# Tuning a helical minibinder against a Flavobacteriales OB-fold protein

The target is an OB-fold protein from Flavobacteriales, and the sequence used here may be just one domain of it.

Target sequence: MRAFRKELANGRKAVNKCDENGFMALKSEYMKHLKKVYPDSPYLIDIDFEITAPDLYQAYEANEVSADEQYKGKKIAVTGTIGNIGKDVLDNPYVSLEVGYLQSVNCYFSDENNKIISQLGKREKVTIIGKCKGFTLQNVVIQDCSVN

The binder is a 66-residue miniprotein that meets the target with two helices.

Starting binder: SKEEKDKIHDEQMELLQRFESALKSKRWVEENPELFTEKQKKELIKSLNKIVKKNLKLFFKEIKKL

Folding the sequences together gives this model.
Amino acid sequence: MRAFRKELANGRKAVNKCDENGFMALKSEYMKHLKKVYPDSPYLIDIDFEITAPDLYQAYEANEVSADEQYKGKKIAVTGTIGNIGKDVLDNPYVSLEVGYLQSVNCYFSDENNKIISQLGKREKVTIIGKCKGFTLQNVVIQDCSVN
Amino acid sequence: SKEEKDKIHDEQMELLQRFESALKSKRWVEENPELFTEKQKKELIKSLNKIVKKNLKLFFKEIKKL
């Protein structure tokens, strides 16, 4: 009972000191609380799969139909190395996770993410969470992304 | 009301996610010093602390209502 209040107080201290560990403890306790009182929260969306960009690409390259049945429409956490950062024709930012020559997992964000995306760099290893949309023009497309 | 509490929870979670993203950006800046000046690093940390401190005060006040 008082453990939740203690974790909130520790999280406040962690913020003042930029302590990620204290913040993660706060978030964990808040998520437990949220599960109890607001189980239908959109923020309680479970990640369906955790996968690397090379492994996700390989699944699609091996059998696009099978990969779509498994991943398409699912919320996935994809870990990979940034090969490119750019904007699409609608001026929305995207991050390509490089897999090989002309092979990538392309992650599309809303422009609300411009500040965070502007702080990323090529060759950085990141985990991106989004909805898998399938295989288009030799790239895996992930939409509605956020940086983990 | 329940609907109002659900909205407060959504807003609180959005604030936590924005703070989490800023902390991860800080780590990325620290791991990639050639991309950022010391001034840019200090400004990010200061902005993070100001935003989270202000919004967590509201966060803790509203938690008592839930």

The site is a mostly helical surface near the target's N-terminus. It offers nonpolar side chains (L8, V15, F23, L26, L34), tyrosines (Y30, Y38, Y43) and charges (R12, E20, K27). The binder's first helix runs from target Y38 to target E20, while its second lies against target F4, L8, R12, V15 and Y30.

All structures and outcomes here are computed, from predicted complexes judged at their interface, and none is measured. Each round makes one or more substitutions in the parent sequence, the best binder so far, and is compared with it.

## Round 1: D10N/L16F/F60Y

D10N/L16F/F60Y is predicted to impair binding. In the parent, binder D10 hydrogen-bonds to target Y38, binder L16 rests on target F23 and Y30, and binder F60 lies against target L8 and R12. The variant cannot be placed with confidence, so we cannot tell whether the lost charge, added bulk or new hydroxyl is responsible.

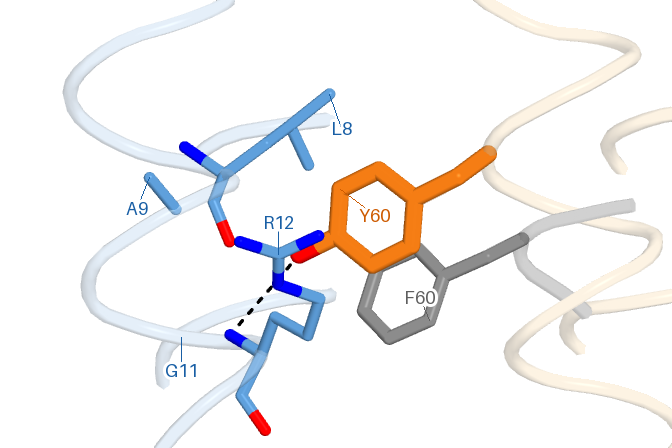
F60Y near target L8, A9, G11 and R12, with the old side chain gray, the new one orange and target residues blue. Each close-up shows one of several predicted models, with close polar atoms joined by dashes; only those that persist from model to model count as bonds in the text.

## Round 2: E20R

E20R, in the first helix, is predicted to impair binding. The binder's glutamate lies on target F23 and forms a salt bridge with target K27. No reliable complex emerges with arginine, plausibly because it turns an attraction into a repulsion.

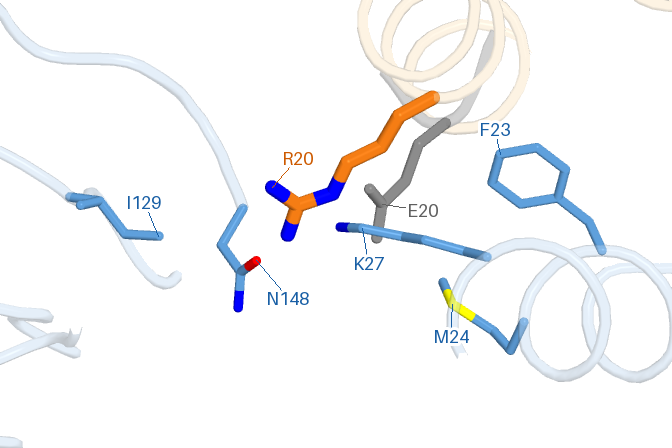
E20R laid onto the parent's pose, with target F23, M24, K27, I129 and N148.

## Round 3: F60R

On the second helix, F60R is predicted to impair binding. The phenylalanine ring gives target L8 and R12 a flat, nonpolar partner. Arginine would bring a positive charge beside both the leucine and the target's own arginine, which may be why the binder finds no convincing position.

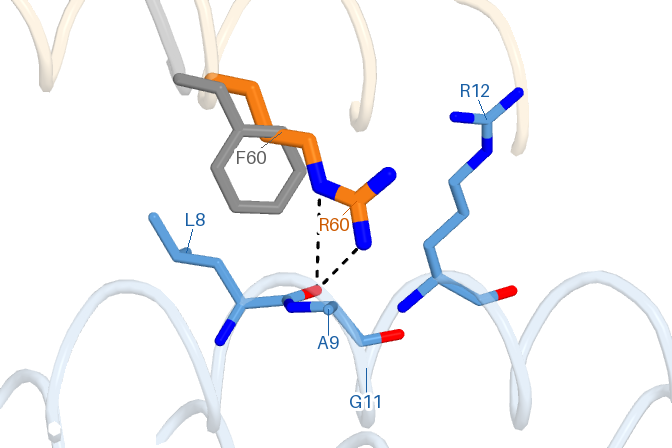
F60R with target L8, A9, G11 and R12.

## Round 4: D6R/H9Q/E11I

Together, D6R/H9Q/E11I are predicted to impair binding. Binder D6 touches target Y38, and binder E11 has no lasting contact. Binder H9 hydrogen-bonds to target H33 and sits against target L34 and Y38. Losing its ring is a reasonable suspect, but the variant's placement is uncertain and the substitutions cannot be separated.

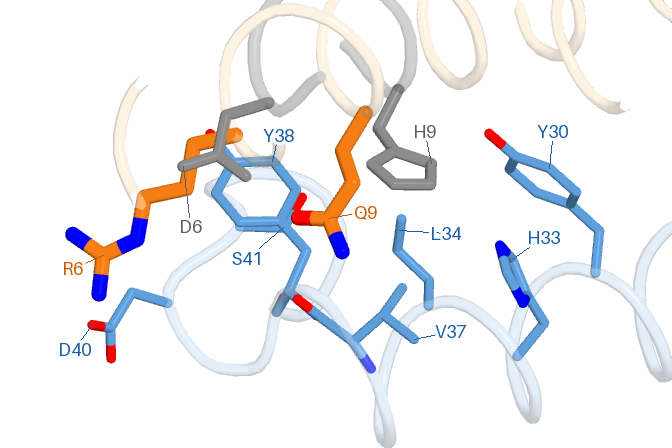
H9Q and D6R laid onto the parent's pose, with target Y30, H33, L34, V37, Y38, D40 and S41.

## Round 5: R27E

The charge reversal R27E is predicted to impair binding. Binder R27, in the first helix, forms a salt bridge with target E20. Glutamate would set acid against acid, a likely reason that no dependable binding arrangement appears. The starting sequence remains the parent.

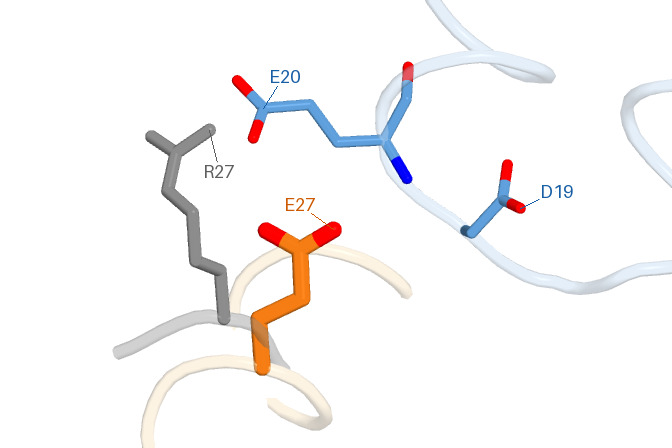
R27E with target D19 and E20.

## Round 6: F19I

F19I is predicted to improve binding by a large margin. In the first helix, binder F19 touches target V15 and F23, whereas isoleucine touches only F23. Elsewhere, binder W28 leaves target E124, and new contacts gather at target C18: binder K26 hydrogen-bonds to its backbone, and binder N49 and K53 settle against it.

The smaller side chain may let both helices seat better around this loop residue, so a position can give up a contact while the whole interface gains. F19I is carried forward in the parent sequence.

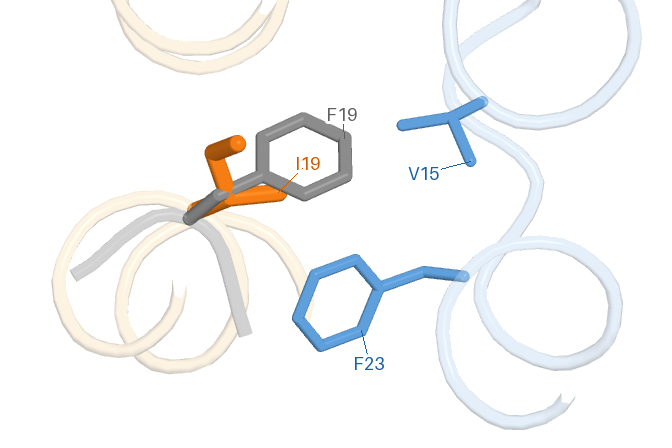
F19I with target V15 and F23.

## Round 7: D6R/H9Y/S21A

D6R/H9Y/S21A is predicted to leave binding about the same. Binder R6 stays on target Y38 and adds a salt bridge to target D40. Binder Y9 keeps the hydrogen bond to target H33, reaches target V37 and makes a backbone hydrogen bond with target Y30. Binder position 21 has no regular partner either way. The added contacts bring no net gain, and the parent stays.

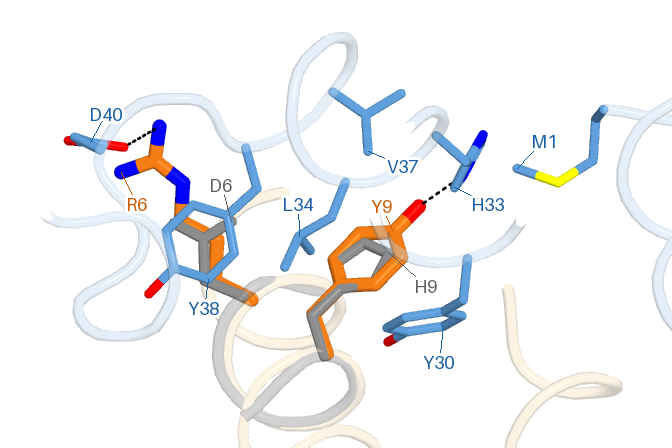
H9Y and D6R, the old binder laid onto the new pose, with target M1, Y30, H33, L34, V37, Y38 and D40.

## Round 8: F60V

F60V is predicted to impair binding. In the current parent, binder F60 spans target L8, R12 and L26. Valine reaches only R12, and neighboring binder F59 also loses target L26. Being nonpolar is apparently not enough without the reach to cover this patch.

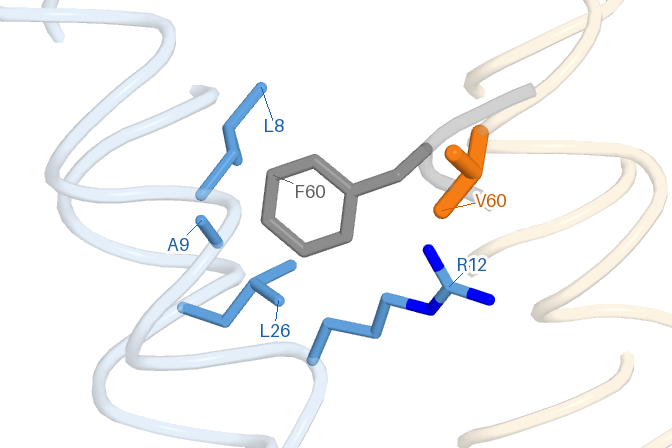
F60V with target L8, A9, R12 and L26.

## Round 9: D6R

Alone, D6R is predicted to have little effect on binding. The arginine again keeps target Y38 and pairs with target D40, while binder H9 picks up target V37. A salt bridge at the edge of an interface competes with water, which may explain why this one adds so little.

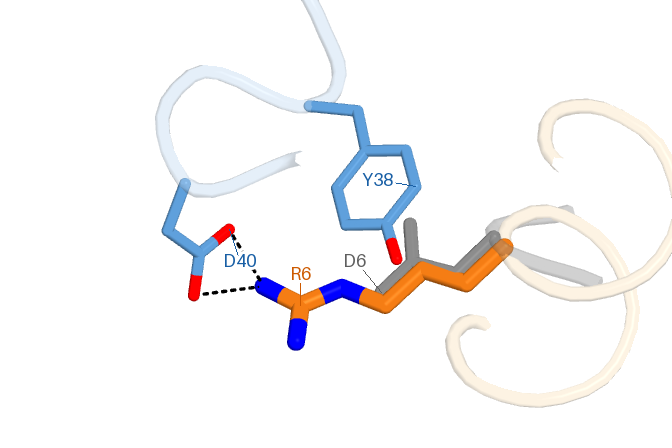
D6R with target Y38 and D40.

## Round 10: F60L

F60L is predicted to impair binding severely. Leucine retains target L8 and R12, but both it and binder F59 lose target L26. New contacts from binder H9 to target V37 and binder E20 to target M24 do not compensate. This again suggests that the ring's reach matters, although the contacts do not explain why leucine costs more than valine.

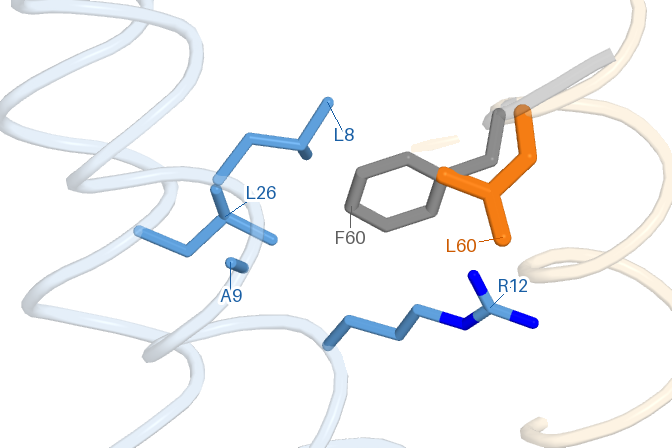
F60L with target L8, A9, R12 and L26.

## Round 11: D10N

With D10N, predicted binding is essentially unchanged. Like aspartate, the binder's asparagine hydrogen-bonds to target Y38 and lies against target Y38 and Y43, so the charge seems dispensable. That points toward L16F or F60Y as the trouble in round 1, though the parent was different then.

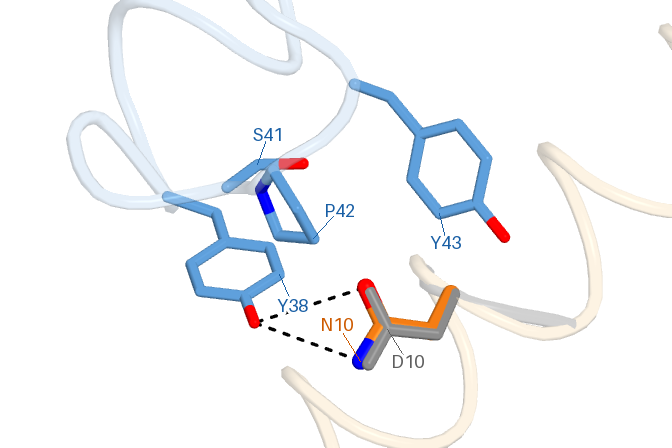
D10N with target Y38, S41, P42 and Y43.

## Round 12: D6Y

D6Y is predicted to neither improve nor impair binding appreciably. Tyrosine rests on target Y38, as aspartate does. Binder H9 moves its hydrogen bond from target H33 to Y30, and binder D10 lets go of target Y38. This end of the interface seems able to rearrange at little cost.

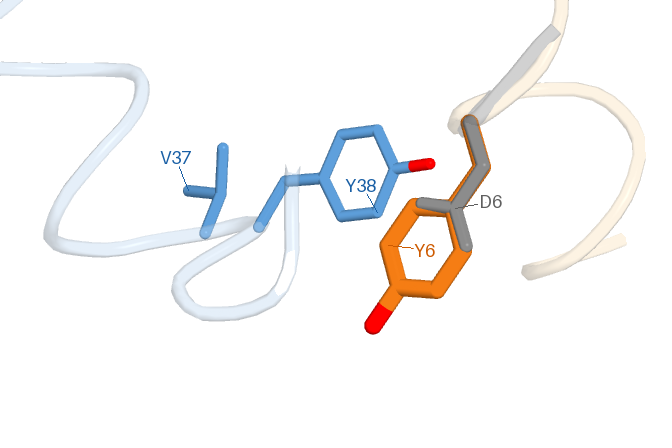
D6Y with target V37 and Y38.

## Round 13: D6K/D10E/K53E

The combination D6K/D10E/K53E is predicted to impair binding sharply. Binder K6 still touches target Y38, but binder E10 loses that tyrosine and keeps only target Y43. On the second helix, binder E53 only grazes target C18, where lysine sat against it. Binder Q12 also loses its hydrogen bond to target Y30, and binder L56 leaves target N16.

Round 12 tolerated losing the bond to target Y38, which makes K53E a suspect, but no variant isolates it.

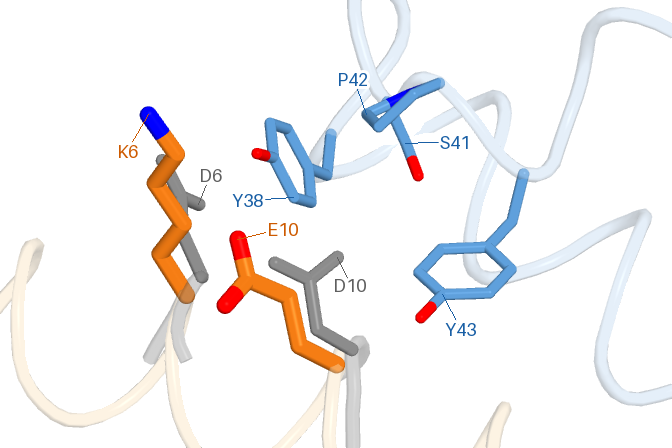
D10E and D6K with target Y38, S41, P42 and Y43.

## Round 14: L23K/K26L/F60V

L23K/K26L/F60V is predicted to impair binding greatly, and the modelled placement is unreliable. In the parent, binder L23 nestles against target C18, E20 and F23, and binder K26 hydrogen-bonds to the backbone of target C18. The substitutions put a charge into the first contact and remove the donor from the second, plausibly compounding the cost already seen for F60V.

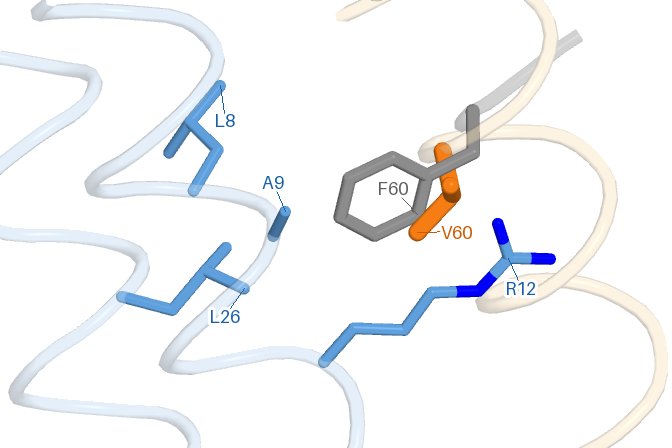
F60V laid onto the parent's pose, with target L8, A9, R12 and L26.

## Round 15: H9Y/Q12G/L48Y

H9Y/Q12G/L48Y is predicted to improve binding. Binder Y9 spreads across target Y30, H33, L34, V37 and Y38, keeping the hydrogen bond to H33 and adding a backbone one with Y30. Glycine at binder position 12 gives up glutamine's hydrogen bond to target Y30 and scarcely meets it. Binder position 48 has no consistent contact before or after.

Binder M13 and E20 gain packing against target K27, while M13 leaves target L34. Binder I63 trades packing on target F4 and L8 for Y30. Removing the glutamine may make room around target Y30, but the credit belongs to the set, especially as H9Y brought no gain in round 7's combination. All three substitutions enter the parent sequence.

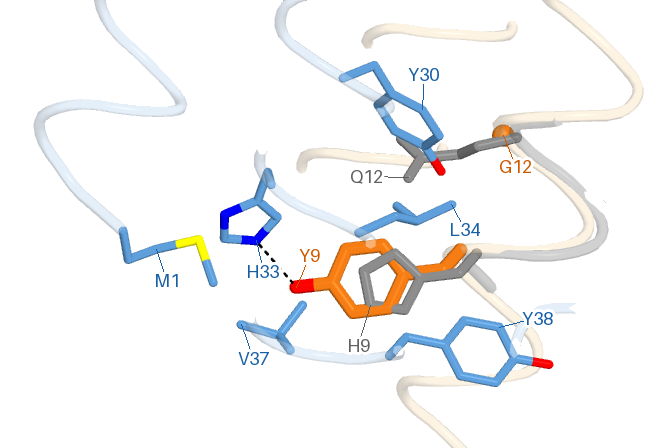
H9Y and Q12G with target M1, Y30, H33, L34, V37 and Y38.

## Round 16: K26L/R27Y/F60N

K26L/R27Y/F60N is predicted to impair binding heavily. Binder L26 touches target C18 without the hydrogen bond, and binder Y27 merely brushes target E20, with no salt bridge. Binder N60 hydrogen-bonds to target R12 but abandons target L8, A9 and L26. The whole binder shifts, and the loss cannot be assigned to one substitution.

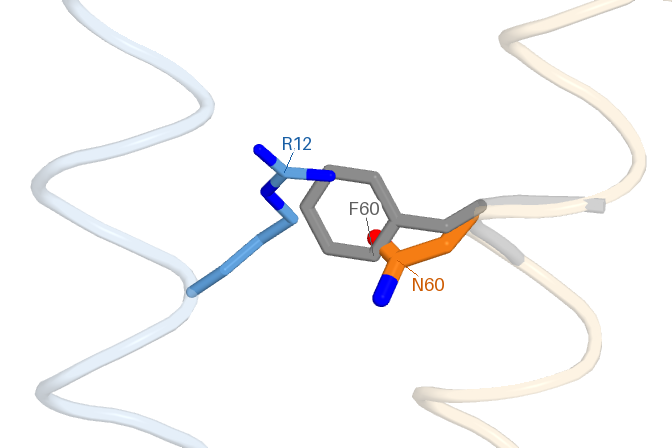
F60N, the old binder laid onto the new pose, with target R12.

## Round 17: F60E

F60E is predicted to impair binding. The binder's glutamate forms a salt bridge with target R12 but gives up the ring's contacts with target L8, A9 and L26. A matching charge apparently cannot repay the loss of that nonpolar cover.

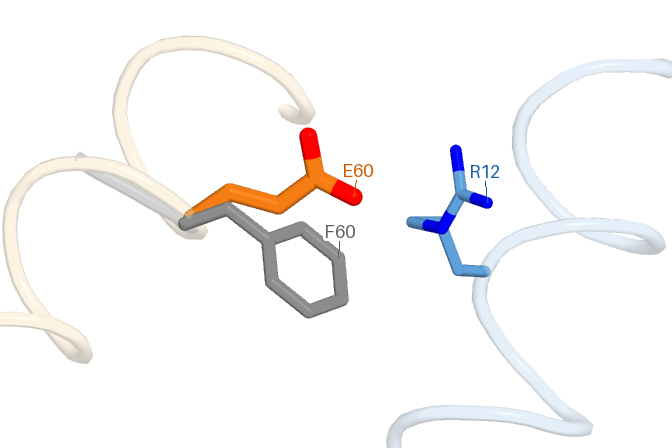
F60E, the old binder laid onto the new pose, with target R12.

## Round 18: I8L/E20D/L56F

I8L/E20D/L56F is predicted to impair binding by a wide margin. Binder position 8 hardly meets target Y30 in either form. Binder D20 keeps target F23 and the salt bridge to target K27, but no longer packs against that lysine. On the second helix, binder F56 keeps target R12 and V15 and trades target N16 for L26. These modest changes do not clearly explain so large a loss, and the parent stays.

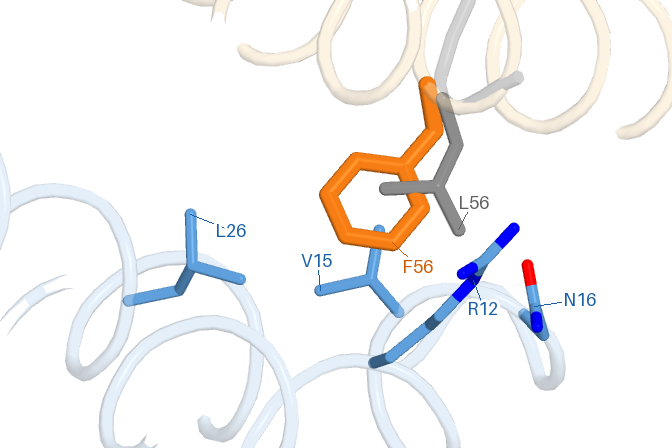
L56F with target R12, V15, N16 and L26.

## The best design and what the target wants

The best design comes from round 15 and carries H9Y/Q12G/F19I/L48Y. Its interface is modelled with confidence, and it is predicted to bind far better than the starting sequence.

Final binder: SKEEKDKIYDEGMELLQRIESALKSKRWVEENPELFTEKQKKELIKSYNKIVKKNLKLFFKEIKKL

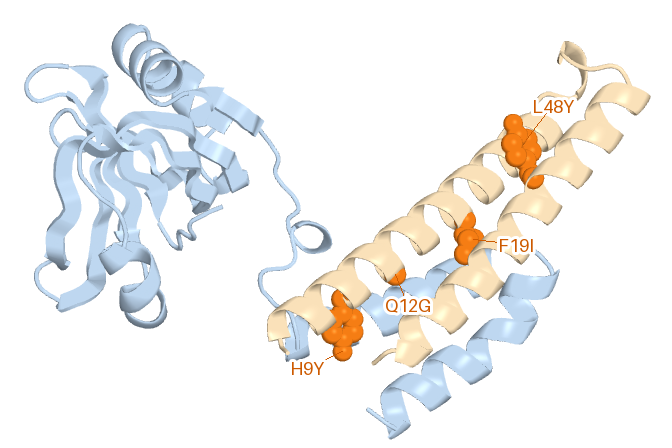
The final complex, with the target pale blue, the binder pale orange and side chains that differ from the start as orange spheres.

The predictions favor phenylalanine at binder position 60, covering target L8, A9, R12 and L26. Smaller aliphatic and charged replacements each impair predicted binding, even one that forms a salt bridge. At binder position 19, they strongly favor isoleucine over phenylalanine beside target F23, with binder K26, N49 and K53 gathered around target C18.

They also favor an acid at binder position 20 facing target K27, and a base at binder position 27 facing target E20. Reversing either charge is best avoided. Binder L16, L23 and L56 supply nonpolar packing and are sensible to keep, as are binder K26 and K53, though these were changed only in combinations.

Near target Y30 and H33, the favored arrangement is binder Y9 with G12 and the more distant Y48, supported only as a set. The edge by target Y38 is more permissive: binder position 6 accepts aspartate, arginine or tyrosine, and position 10 accepts aspartate or asparagine. Overall, the predictions favor well-fitted nonpolar packing flanked by matched charges, and give no reason to trade that packing for an extra polar contact.